# Nanobody design against a nucleotidyltransferase domain-containing protein

The target is a nucleotidyltransferase domain-containing protein from Candidatus Gottesmanbacteria bacterium.

Target sequence: MLQKIDIDKKVKNKVLNFAKLLEKSGIKADKIILYGSHVKGKAADYSDIDLCVVSSLFARNSDYYFKKIWHLAAEIDTSLEPIPFTQQELVDKYSTLSYEIRKYGVRII

Starting nanobody, numbered sequentially rather than by an antibody scheme: QVQLVESGGGLVQAGGSLRLSCAASGSIDIIIRMGWYRQAPGKQRELVAAIKIDGSTKYADSVKGRFTISRDNAKNTVYLQMNSLKPGDTAVYYCNLWNKYGGYYDHYWGQGTQVTVSS

Backbone model:
Amino acid sequence: MLQKIDIDKKVKNKVLNFAKLLEKSGIKADKIILYGSHVKGKAADYSDIDLCVVSSLFARNSDYYFKKIWHLAAEIDTSLEPIPFTQQELVDKYSTLSYEIRKYGVRII
Amino acid sequence: QVQLVESGGGLVQAGGSLRLSCAASGSIDIIIRMGWYRQAPGKQRELVAAIKIDGSTKYADSVKGRFTISRDNAKNTVYLQMNSLKPGDTAVYYCNLWNKYGGYYDHYWGQGTQVTVSS
């Protein structure tokens, strides 16, 4: 873990429950990476929980998986905001978002 | 690459109504979230209302029950119906789009539209 910021246990538990629901629903997440305000230590209780969900499944049917993972996340907590990534997208050196996730993200799964 | 055009702001008396609209055009593939933020002088920009890819909505506590966000998917346009306006709603209102295009995720902001609520 490259970040030393303590993650709120409530946030971590929500992410773990989301990962279980994803797997039960047939979506194998290779990684789930927390980023944004929660990893920068500036999140309020009402802040969105920004998640990068990595799976090779997201290389195809992107609209379907986008909607599906957001619906599944809302079953856990409506503050969860999961974005689907492929590993290729995560390592894309020209993407500002991918750079932020790689540099500051905290891998939960 | 993406343009956001806001309209519908203006001057209104307390208790009145306004309807804001924001039309998005350009390199749009997947709209993750679209909505409205506002900024009053000397204050930080705050979320007002958003509609998410799954159709769910989110509102600031200060506007719940008074403001309604809606979306016309065919036009990539979001609307904010603002009822029972109060002087504290005075701010510049900014449209925000969170979009995925060509493997990239970006936020876009409109130029803002002034809403002024007189007492």

Every structure and outcome here comes from a computational prediction, and none has been measured.

## CDR3 and CDR1 around the target's F66

K100L, in the binder's CDR3, is predicted to diminish binding sharply. The lysine lies against the target's F66 and forms a salt bridge with its E89. Leucine is shorter and uncharged, so reach or charge may be what is missing, but the variant cannot be placed reliably enough to tell.

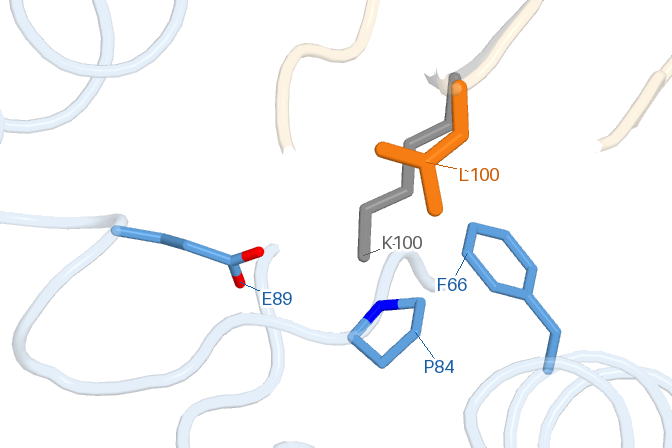
K100L overlaid on the earlier design's pose, with the old side chain in gray, the new one in orange and target residues F66, P84 and E89 in blue. Throughout, dashed lines are the polar contacts of just the one model drawn; only those that persist from model to model count as bonds in the text.

With Y105W, also in CDR3, predicted affinity falls far below that of the starting design. The tyrosine nestles among the target's F66, I83, F85 and L97 and hydrogen bonds to the backbone of its P84. A larger ring may fit this hydrophobic patch poorly, although the variant's pose is uncertain.

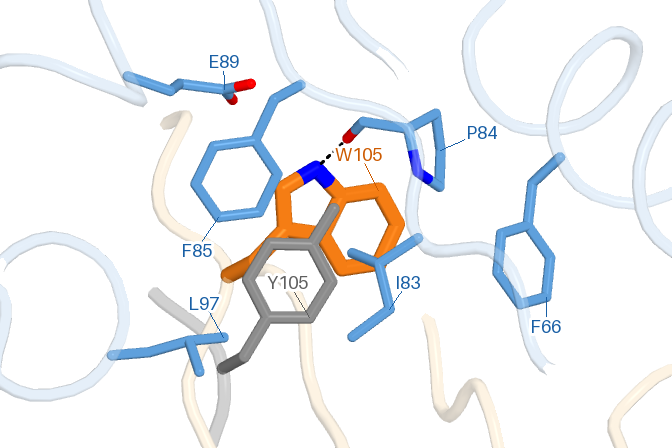
Y105W among target residues F66, I83, P84, F85 and L97.

Pairing I30N in CDR1 with Y105F has a strongly negative predicted effect. The binder's I30 rests on the target's S62 and F66, where asparagine would offer less nonpolar surface, and phenylalanine lacks the hydroxyl of Y105. No dependable pose emerges, and either edit could be responsible.

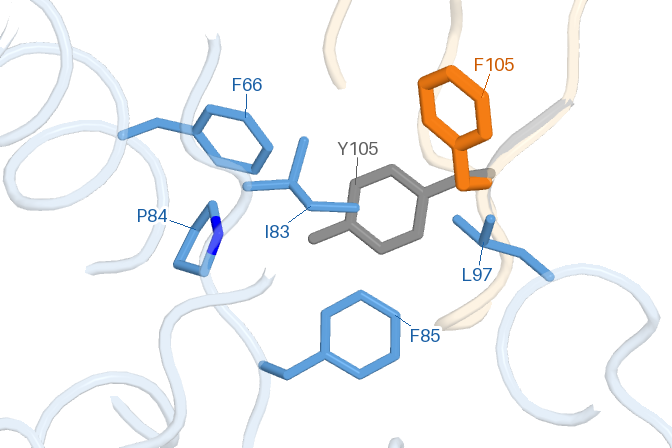
Y105F overlaid on the earlier design's pose, near target residues F66, I83 and P84.

A variant with I30L and I32L, both in CDR1, is less likely to bind, by the model. Both isoleucines touch the target's F66, and I32 also meets its W70. Leucine is similarly hydrophobic but branches farther from the backbone, so shape may matter at one of these sites. The new contacts are unresolved.

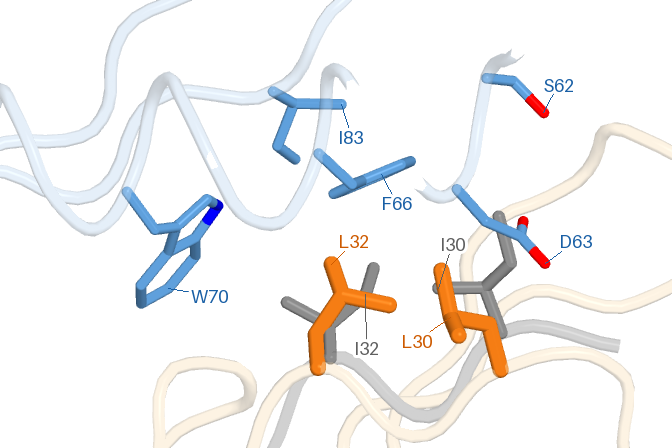
I30L and I32L beside target residues S62, F66 and W70.

## The acidic patch and the neighboring hydrophobic surface

Predicted affinity falls steeply when K52V in CDR2 accompanies Y105F. The binder's K52 lies along the target's W70, hydrogen bonds to its T78 backbone and pairs with its E81. A valine side chain can make neither polar contact. However, the pose is unreliable, and Y105F has already appeared in a poor variant, so the loss cannot be assigned to K52V.

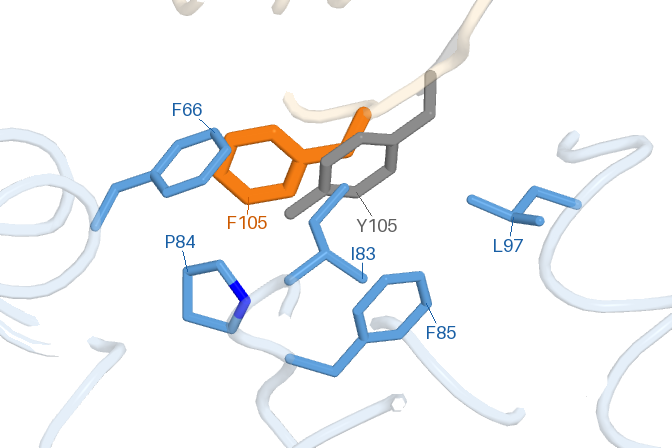
Y105F with target residues F66, I83, P84, F85 and L97.

I30R and the CDR2 edit K58R together are predicted to diminish binding. Arginine preserves the charge that the binder's K58 uses to pair with the target's D48, whereas at position 30 it brings a charge to a packing site on the target's F66. The latter looks more disruptive, though there is no trustworthy structure to check.

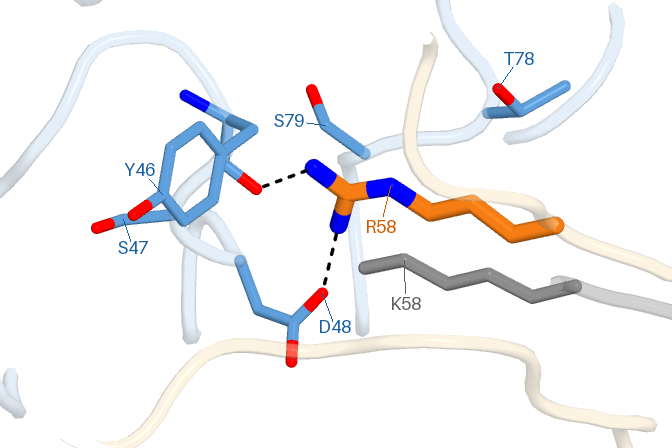
K58R near target residues Y46, S47 and D48.

By the model, K52L with Y105R makes the nanobody much less likely to bind. One edit removes the charge facing the target's E81, and the other replaces the ring beside its F66 and I83 with a charged group. Both are plausible mismatches, but the model settles on no clear pose. The starting design is still the running best.

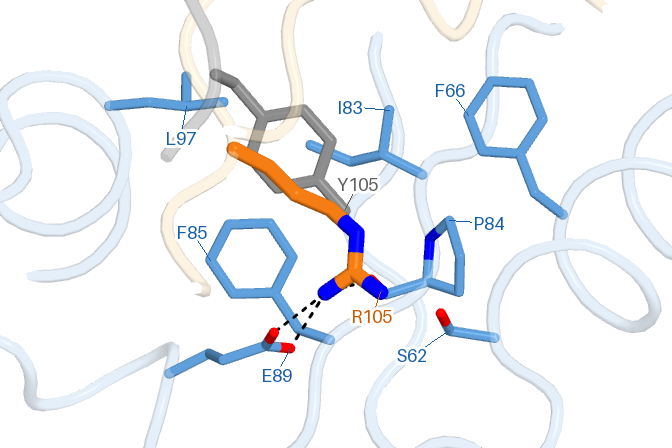
Y105R beside target residues F66, I83, F85 and L97.

## Along the target helix from D63 to H71

The combination of I30L and the CDR3 edit G103R is predicted to boost binding, and it becomes the running best. The binder's L30 stays on the target's F66 and touches D63 in place of S62. Where glycine only grazed the target's E89, R103 packs against its D92 and forms a salt bridge there.

Elsewhere, the binder's W98 gains contact with the target's E81. The binder's K52 and K100 lose their salt bridges to the target's E81 and E89, and Y104 loses its hydrogen bond to the target's D92, so those pairings seem dispensable here. An added positive charge near acidic residues is a reasonable explanation for the gain, but neither edit is tested alone.

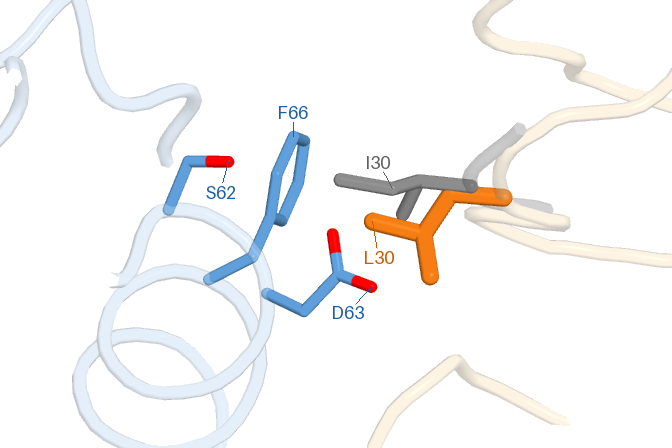
I30L against target residues S62, D63 and F66.

Adding D54T in CDR2 makes predicted affinity rise, and the edit is carried forward. Threonine touches the target's W70 and H71 just as aspartate did, and a neutral side chain may be easier to bury against these rings. Other contacts shift too: the binder's L30 reaches the target's K67, K52 pairs with the target's D48, and R103 leaves the target's D92. The binder's D29 also comes close to the like-charged D63 of the target.

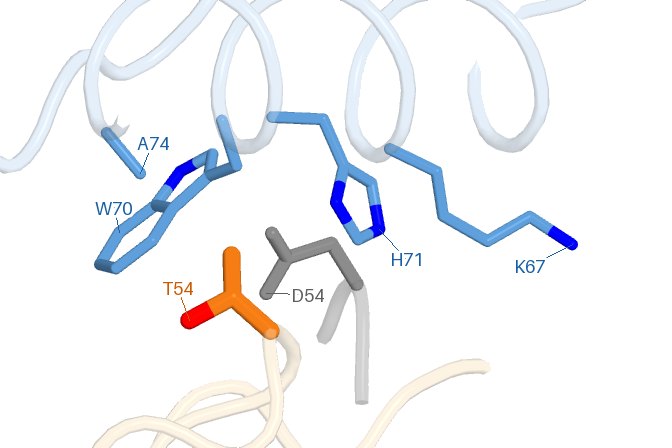
D54T near target residues K67, W70, H71 and A74.

## Around the target's W70, E81 and D48

On this running best, I32M with W98Y in CDR3 has a large negative predicted effect. M32 keeps the isoleucine's contacts with the target's F66 and W70. Tryptophan at 98 spans the target's W70, E81 and I83, but tyrosine reaches only W70. The binder's R33 also loses its salt bridge to the target's D48, and I53 comes off the target's F66. The smaller ring is the likelier cause, though the methionine may contribute.

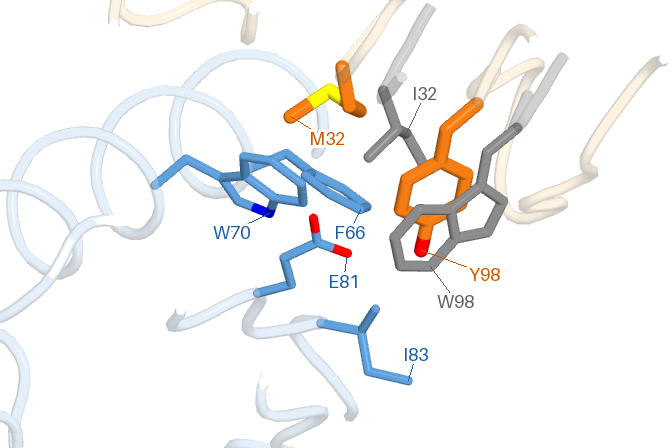
W98Y and I32M with target residues F66, W70, E81 and I83.

I32V plus K52Y is predicted to diminish binding greatly. V32 still touches the target's F66 and W70. In the running best, the binder's K52 bridges the target's D48 and E81 and bonds to its T78 backbone. Tyrosine stays on the target's W70 but replaces that network with a hydrogen bond to E81, suggesting that the lost charge matters. The binder's W98 and K100 also lose their packing on the target's I83 and S62, while R103 gains a hydrogen bond to the target's A59 backbone.

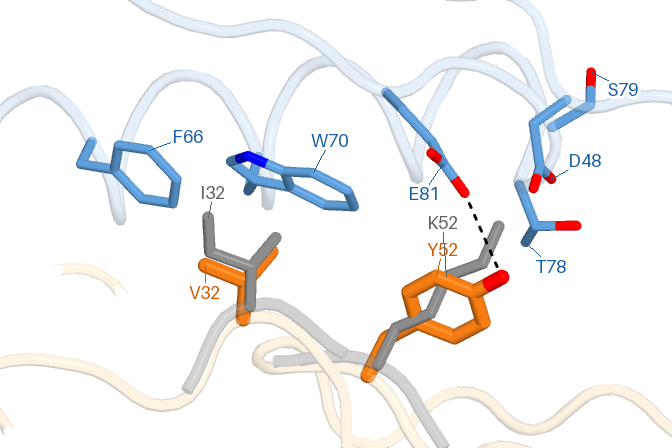
K52Y and I32V with target residues D48, F66, W70, T78 and E81.

K58R alone leaves predicted affinity essentially unchanged and is not kept. Either side chain packs against the target's Y46, hydrogen bonds to its backbone and pairs with the target's D48. This tolerance points toward I30R as the problem in the earlier pairing, although the background has since changed.

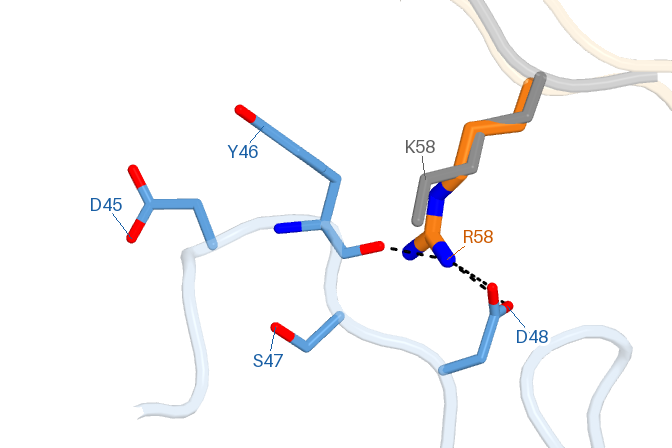
K58R alongside target residues D45, Y46, S47 and D48.

## CDR3 near the target's E89, with CDR1 and CDR2 contacts

With D29N in CDR1 and R103V, predicted affinity falls. N29 turns a like-charge approach to the target's D63 into a hydrogen bond, which ought to help. However, R103 in the running best hydrogen bonds to the target's F58 backbone and forms a salt bridge with its E89, whereas valine merely rests against E89. That loss probably outweighs any relief at position 29.

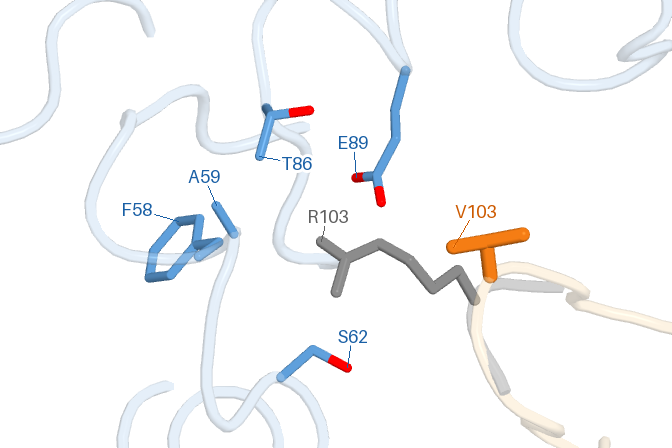
R103V near target residues F58, A59 and E89.

The predicted effect of K52R with R103S is negative. R52 retains the lysine's contacts with the target's D48, W70, T78 and E81. S103 only brushes the target's E89, giving up the salt bridge and the bond to its F58 backbone. The binder's L30 and K100 also stop packing against the target's K67 and S62. As in the previous variant, removing R103 is the likely cost, though this is not isolated.

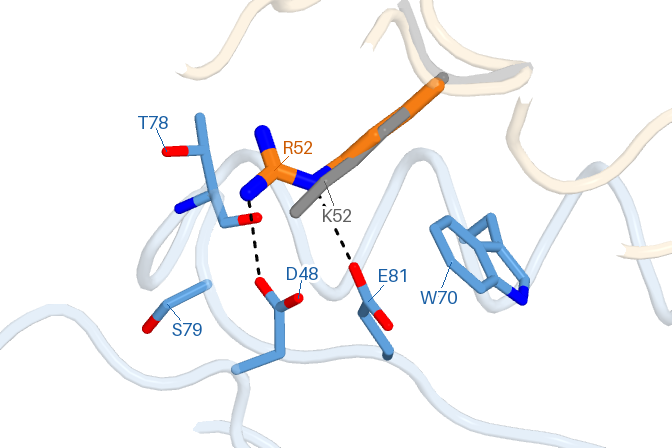
K52R among target residues D48, W70, T78 and E81.

## The surfaces near the target's I83 and H71

Y105W, now made on the running best, leaves the design far less likely to bind, by the model. Here tyrosine touches the target's F66 and I83, and tryptophan adds F85 and L97, while the binder's I53 loses its contact with F66. These contacts do not readily explain so large a drop, though the bulkier ring may disturb how the loops sit.

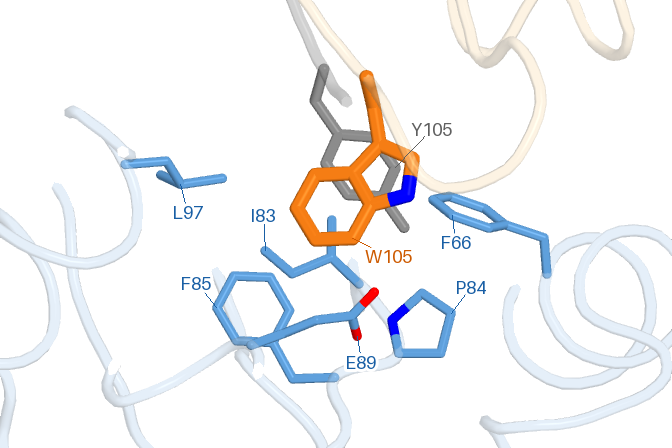
Y105W beside target residues F66, I83, F85 and L97.

T54Q together with Y104R in CDR3 is predicted to boost binding, and both edits are kept. Threonine touches the target's W70 and H71, while the longer glutamine lies on H71 and A74. Neither tyrosine nor arginine at binder position 104 holds a consistent target contact. The gain could reflect the shifted packing or longer-range attraction to the target's acidic residues, and the contacts do not decide between them.

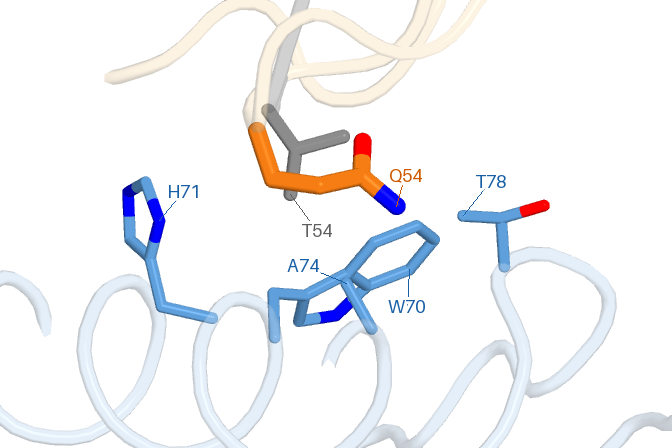
T54Q near target residues W70, H71, A74 and T78.

## The whole interface

The best design overall carries I30L, D54Q, G103R and Y104R relative to the start. Its predicted affinity is much higher, and its interface is modelled with confidence.

Final sequence: QVQLVESGGGLVQAGGSLRLSCAASGSIDLIIRMGWYRQAPGKQRELVAAIKIQGSTKYADSVKGRFTISRDNAKNTVYLQMNSLKPGDTAVYYCNLWNKYGRRYDHYWGQGTQVTVSS

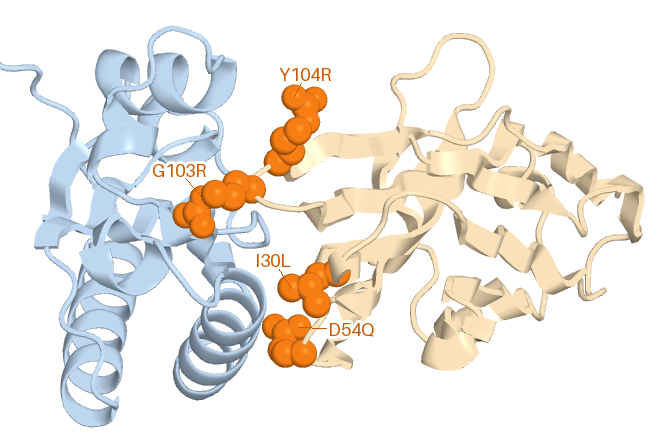
The final complex, with the target in pale blue, the binder in pale orange and side chains that differ from the start as orange spheres.

The predictions favor a closely fitted hydrophobic center over the target's F66, W70 and I83, supplied by the binder's L30, I32, I53, W98 and Y105. Shape appears to matter as much as nonpolar character. Tryptophan at 105 is strongly disfavored in both backgrounds, and every variant that alters I32, W98 or Y105 fares worse, though mostly with a second edit present.

Around that center, they favor positive side chains: the binder's R33, K52 and K58 facing the target's acidic D48 and E81 patch, K100 lying across the target's F66 toward D63, and R103 reaching the target's E89 and F58 backbone. Binder position 58 accepts lysine or arginine, and position 54, beside the target's H71, does better with a neutral polar residue than with aspartate. By the model, the changes to avoid are removing the charge at binder positions 52, 100 or 103, putting a polar or charged residue at 30, and swapping the aromatic side chains at 98 and 105.